The starting design is a nanobody modelled against a patch of strands and loops on mammalian interleukin-36 gamma.

Target: MLHFRANPDHSKTLQAAHPEVGIISDLNQQVWALQNETLVAVPQSGNAVPVKVAVFPCQHREALEQGKGDPIYMGIDRQEICLSCEDAGKPTLQLKKQNLRDLYDNREPVKSFLFYHSRPGGTSTFESAAFPGWFIASSQKSEPLCLTSELGTTYNTAFNFEIKT

Starting binder: EVQLVESGGGLVQAGGSLRLSCVASGIGARIYGAAWYRQPPGNERDWVATIFRGITSYADSVKGRFTVSRDNAKNTLYLQMNSLEPEDTATYYCWDLDRDIWGQGTLVTVSS

Predicted structure:
Amino acid sequence: MLHFRANPDHSKTLQAAHPEVGIISDLNQQVWALQNETLVAVPQSGNAVPVKVAVFPCQHREALEQGKGDPIYMGIDRQEICLSCEDAGKPTLQLKKQNLRDLYDNREPVKSFLFYHSRPGGTSTFESAAFPGWFIASSQKSEPLCLTSELGTTYNTAFNFEIKT
Amino acid sequence: EVQLVESGGGLVQAGGSLRLSCVASGIGARIYGAAWYRQPPGNERDWVATIFRGITSYADSVKGRFTVSRDNAKNTLYLQMNSLEPEDTATYYCWDLDRDIWGQGTLVTVSS
């Protein structure tokens, strides 16, 4: 069922969507970056290069848990590399070969690549859809990003997403 | 400081082959995740191929014809280009994903 409308999105046509692209940082002034092919949170200094993260929404919210924020897929901008949550003895954040647009175009949610993006208080959290209660986290020690179920401890799960496109 | 230098470009007839090289040099120079891009005359840079953790990926326009590889001992990224077409004419750049740095480019011209 369609309803519209004025003109910026009439729009009428379902155009090929473009991902939102941006830089992510935690509240301890660490930015997401690639170092030695690993996604890390490190202090932004003269030699740290923030990684650009591309985000697509999942088109199938009706098949997903409600009240958890916006379902999204996250990848490395302009690359076929996406963030995934896998069971490696425990819920583990990984980078996997995956075309981000293919996830967007999939007829069903691909939960291992899906995160619920919520913005409580204006900062972002990213909860794994495959592992409810587990969030993308950084430590204060300039370490690889991980998943945690322990909120409000040594791990930080609140981030700023600064759009660059 | 780390620098990327591409080489191996040149003039080749359609159907021919070329092998491009990208050498990383400088203190701490090691190629990790890396990609090849190309810029056709008068156009934007287009993604060609990526190698990341030993896994390769390719743009549809080059699948089956181009192969990206990495030699860690020589600190060199390669692009083997086979069955070249005039549409492959471009300046080819290597890009280091970690450092977000580019080489100067090497020109490939494919004549019919």

All structures and binding outcomes here are computed, not measured. Numbering is sequential along each chain, and all mutations are in the binder.

Target Glu37 forms a salt bridge with binder Arg70 and hydrogen bonds with the backbone of binder Gly33 and Arg53. Binder Tyr37 and Thr50 hydrogen-bond to target Gln79. CDR2 covers target Ile81, Leu95 and Lys97, while CDR3 lies along target Leu34 to Asn36.

Step 1 changes Asp98 to Glu in CDR3. The aspartate rests against target Leu34 and Gln35 and hydrogen-bonds to the Asn36 backbone. After this mutation, predicted affinity is much higher, and the variant becomes the working design. Glutamate keeps those contacts and also bonds to the target Glu37 backbone. Its extra reach seems to outweigh the loss of contacts from binder Gly33 and Asp100.

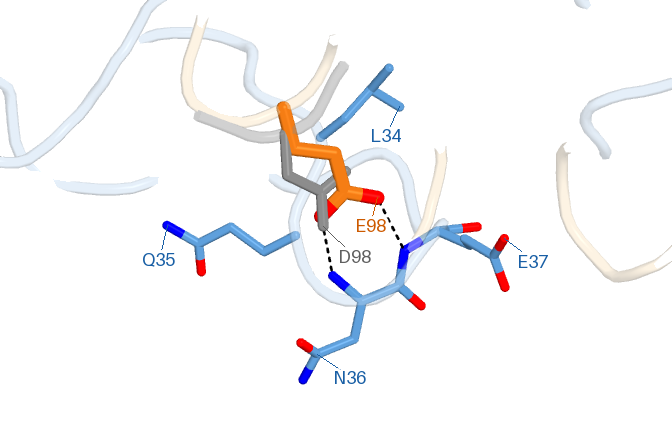
Asp98 to Glu beside target Leu34 to Glu37, with the old side chain gray, the new orange and target residues blue. In every panel, a dashed line is a polar contact in that particular model; some don't hold up in repeat predictions, and the text doesn't count them.

Step 2 pairs Tyr32 to Leu with Ile55 to His. The CDR1 tyrosine lies on target Asn36 and Glu37, hydrogen-bonding to the former; the CDR2 isoleucine meets target Lys97. Given both, the binder is expected to bind about as well, so the working design stays. Leucine loses the hydrogen bond and histidine only grazes Lys97, but gains elsewhere, including a bond from binder Tyr37 to the target Arg78 backbone, may compensate.

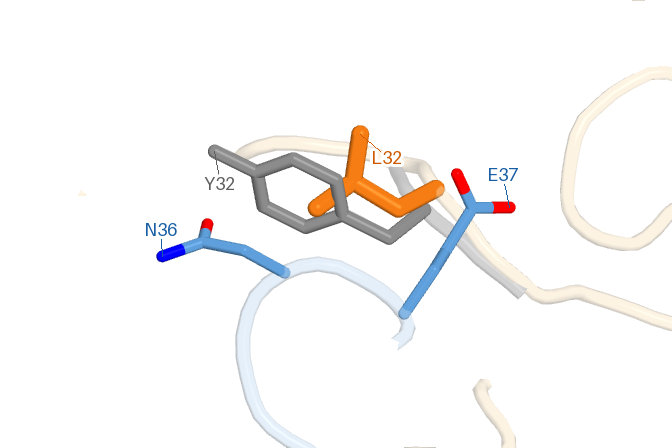
Tyr32 to Leu near target Asn36 and Glu37, with the old binder overlaid on the new pose.

Step 3 takes Thr50 to Glu and Ser57 to Asp in CDR2. The threonine bonds to target Gln79, and the serine skims target Glu80 and Lys97. Due to this pair, the modelled interaction is badly undermined. No reliable pose emerges; added negative charge near target Glu80 is a possible cause.

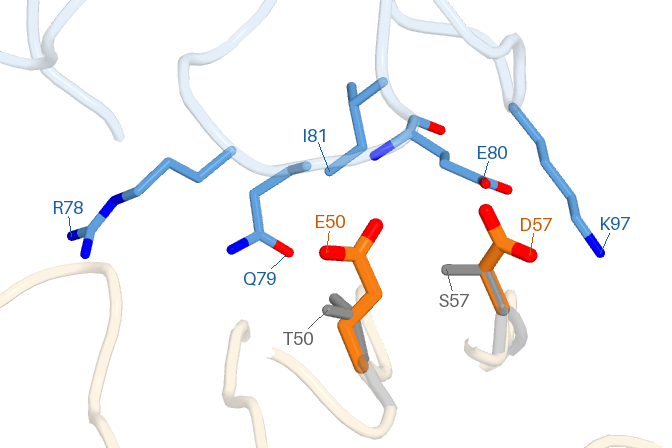
Thr50 to Glu and Ser57 to Asp, overlaid on the earlier pose near target Gln79, Glu80 and Lys97.

Step 4 combines Phe52 to Tyr with Glu98 to His. The CDR2 phenylalanine contacts target Leu34, Glu37, Ile81 and Leu95, while the glutamate holds the target backbone at Asn36 and Glu37. The takeaway: predicted binding deteriorates sharply. The variant cannot be placed with confidence. A hydroxyl in a greasy patch or lost backbone bonds could be responsible.

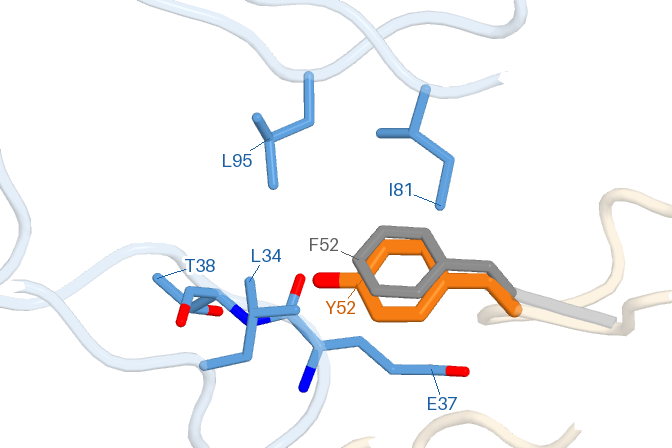
Phe52 to Tyr, overlaid on the earlier pose among target Leu34, Glu37, Ile81 and Leu95.

Step 5 changes Tyr32 to Trp, over target Asn36 and Glu37, and Gly33 to Val, where the glycine hardly meets Glu37. As far as predicted binding goes, the pair is detrimental. Tryptophan keeps the tyrosine's contacts and valine presses on Glu37, but binder Phe52 loses target Leu34. Added bulk may shift the fit.

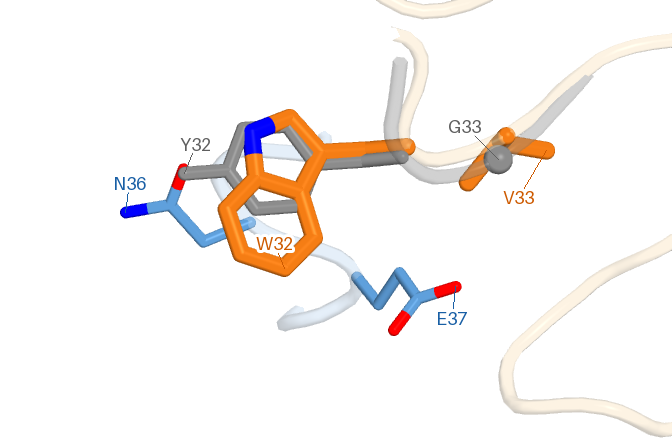
Tyr32 to Trp and Gly33 to Val beside target Asn36 and Glu37.

Step 6 tries Phe52 to Gln, on the hydrophobic patch around target Ile81, and Glu98 to Asn, at the target Asn36 and Glu37 backbone. After these mutations, computed affinity is far lower, with no dependable pose. Glutamine probably suits the patch poorly, and asparagine is shorter and uncharged, but their effects cannot be separated.

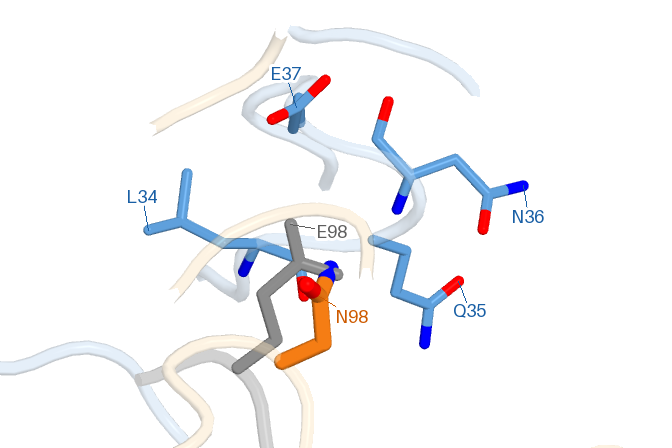
Glu98 to Asn, overlaid on the earlier pose beside target Leu34 to Glu37.

Step 7 makes Ala35 to Val in CDR1 and Leu97 to Phe in CDR3. Both old residues brush target Gln79, and the leucine also grazes target Leu34. With these, the binder is predicted to bind worse. Valine remains peripheral, while phenylalanine settles against Leu34 and Gln79. The contacts do not explain the decline.

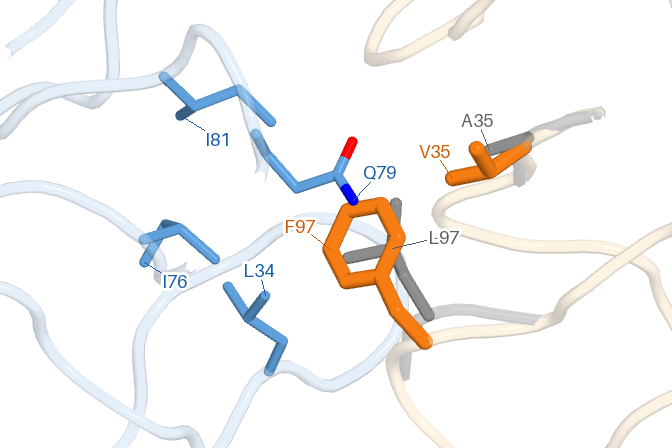
Leu97 to Phe and Ala35 to Val near target Leu34 and Gln79, with the old binder overlaid on the new pose.

Step 8 changes only Thr50 to Arg, replacing a hydrogen-bond partner of target Gln79. Due to this mutation, the predicted interaction is severely weakened, and the pose is unresolved. Since glutamate here also accompanies a large drop, the position may lack room for long, charged side chains.

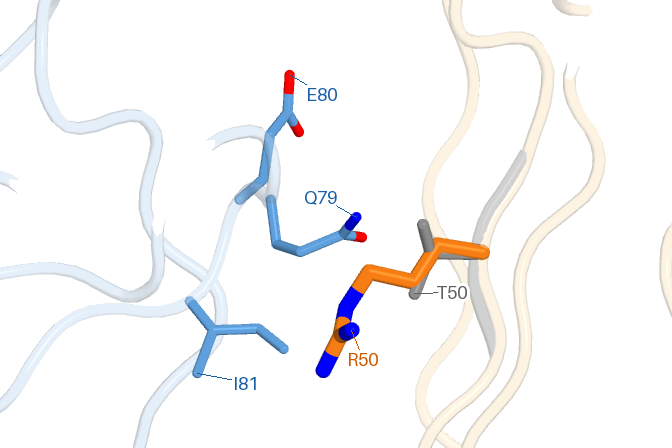
Thr50 to Arg, overlaid on the earlier pose near target Gln79, Glu80 and Ile81.

Step 9 swaps Arg53 to Lys in CDR2. The arginine leans on target Glu37 and bonds to it through its own backbone. The takeaway: modelled binding improves, and Lys53 joins the working design. Lysine keeps the positive charge and the same contacts, which leaves the gain unexplained.

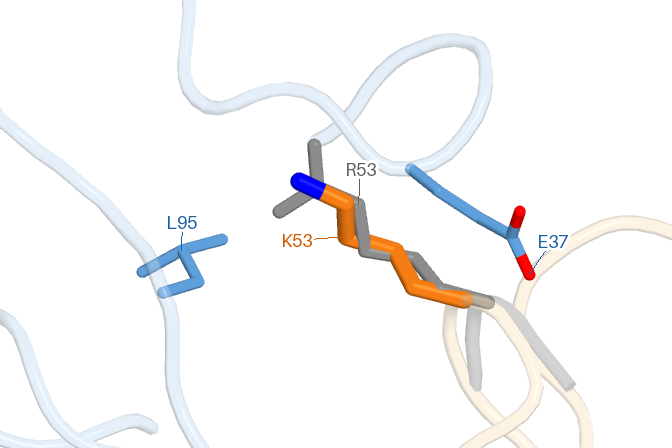
Arg53 to Lys beside target Glu37 and Leu95.

Step 10 takes Arg99 to Phe, at a CDR3 position in faint contact with target Val49. For predicted binding, this is detrimental. The ring engages Val49 no better, although binder Trp95 gains contact with target Gln79. Trading a charge for a largely unused hydrophobic surface may be the cost.

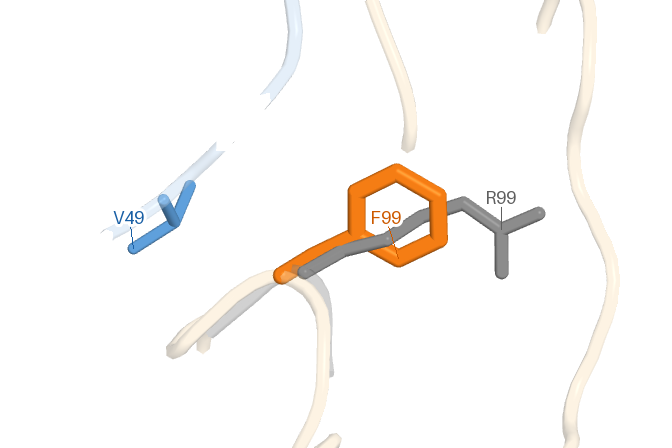
Arg99 to Phe near target Val49.

Step 11 changes Glu98 to Pro, where the glutamate lies along target Leu34 to Glu37. Afterward, predicted affinity is far lower, and no trustworthy pose results. Proline's side chain cannot accept hydrogen bonds from the target backbone, and its ring may distort CDR3.

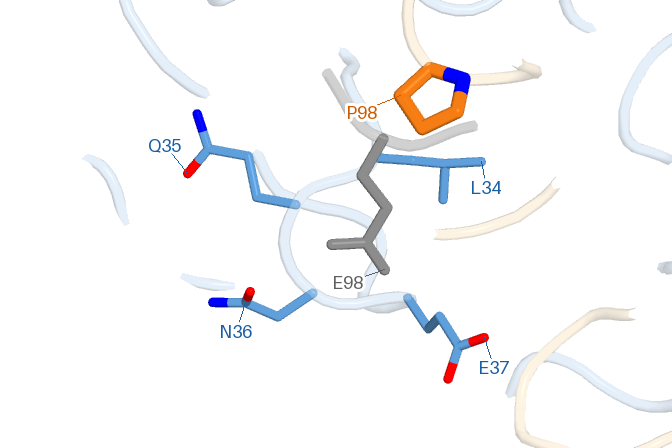
Glu98 to Pro beside target Leu34 to Glu37.

Step 12 combines Tyr32 to Trp, over target Asn36 and Glu37, with Ser57 to Asp, where the serine now rests on target Glu80. Given both, the binder is expected to bind much worse. Tryptophan preserves the old contacts. Aspartate gains a salt bridge to target Lys97 but sits close to Glu80. Repulsion may outweigh the bridge, though tryptophan could share the blame.

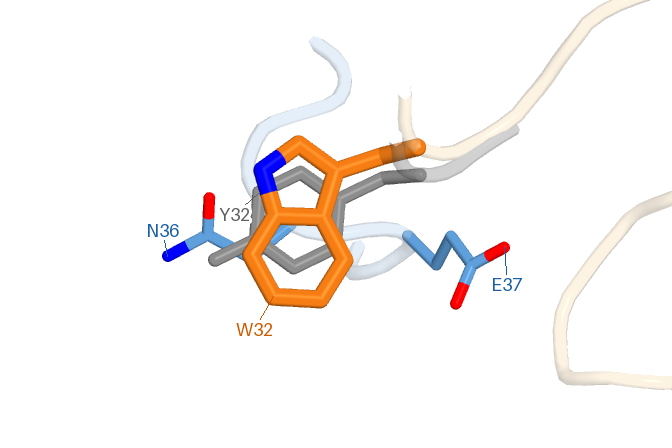
Tyr32 to Trp beside target Asn36 and Glu37.

Step 13 makes Phe52 to Ile and Ile55 to Pro. The phenylalanine covers the target's hydrophobic patch, and the old isoleucine touches target Lys96 and Lys97. Due to these mutations, the computed interaction is greatly undermined, leaving the pose uncertain. Proline may bend CDR2, or a beta-branched residue may fit position 52 poorly.

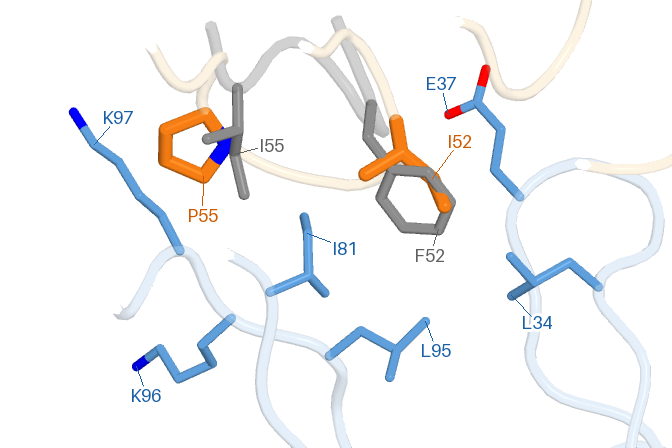
Phe52 to Ile and Ile55 to Pro near target Leu34, Ile81, Leu95 and Lys97.

Step 14 pairs Tyr32 to Gly with Leu97 to Met. The tyrosine still bonds to target Asn36 and covers Glu37; the leucine only skims target Leu34. The takeaway: predicted binding improves, and both enter the working design. Glycine gives up nearly all the tyrosine's contacts, while methionine fits against target Leu34 and Gln79. Phenylalanine reaches these too in step 7, so methionine's flexibility or the room freed by glycine may matter.

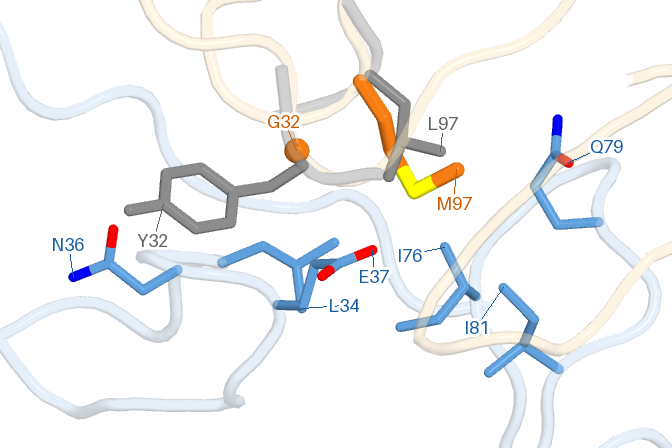
Leu97 to Met and Tyr32 to Gly near target Leu34, Asn36, Glu37 and Gln79.

Step 15 tries Phe52 to Leu and Ser57 to Thr. The ring contacts target Leu34, Glu37, Ile81 and Leu95, and the serine meets target Glu80. As far as modelled binding goes, the pair is beneficial, and it is kept. Leucine loses only Leu95. Threonine touches target Glu80 and Lys97 and hydrogen-bonds to the Gln79 backbone. Binder Trp47 also gains a bond to Gln79, and binder Ile55 reaches Ile81. A closer fit around this loop plausibly explains the gain, though neither mutation is tested alone.

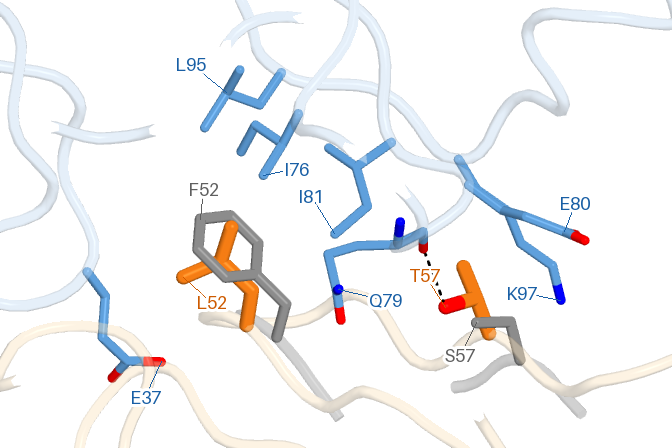
Phe52 to Leu and Ser57 to Thr among target Glu37, Gln79, Glu80, Ile81 and Lys97.

The best design carries Gly32, Leu52, Lys53, Thr57, Met97 and Glu98. Its interface is confidently modelled, and it is predicted to bind far better than the start.

Final binder: EVQLVESGGGLVQAGGSLRLSCVASGIGARIGGAAWYRQPPGNERDWVATILKGITTYADSVKGRFTVSRDNAKNTLYLQMNSLEPEDTATYYCWDMERDIWGQGTLVTVSS

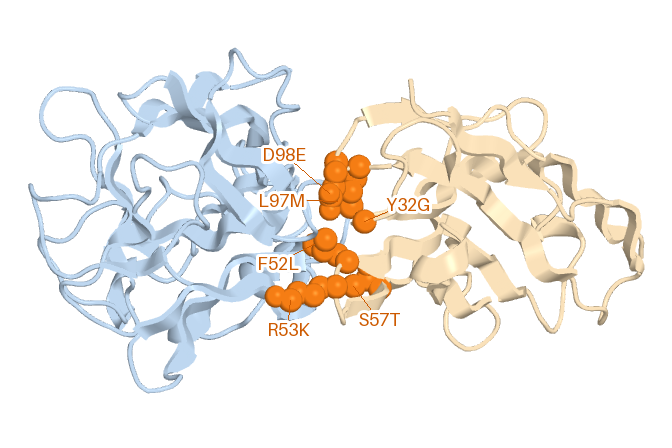
The final complex, with the target pale blue, the binder pale orange and changed side chains as orange spheres.

The predictions favor a binder that surrounds target Glu37, with Glu98 reaching its backbone, Arg70 pairing with its charge and Lys53 alongside. Around target Gln79, they favor neutral hydrogen-bond partners: binder Tyr37, Trp47, Thr50 and Thr57. Target Leu34, Ile81 and Leu95 suit moderately sized hydrophobic side chains, here binder Leu52, Ile55 and Met97, the last accompanied by glycine at 32.

In the binder, they disfavor arginine at 50, proline at 98 and phenylalanine at 99. On the less certain evidence of paired mutations, they also argue against acids near target Glu80, polar groups at 52, proline at 55 and extra bulk in CDR1.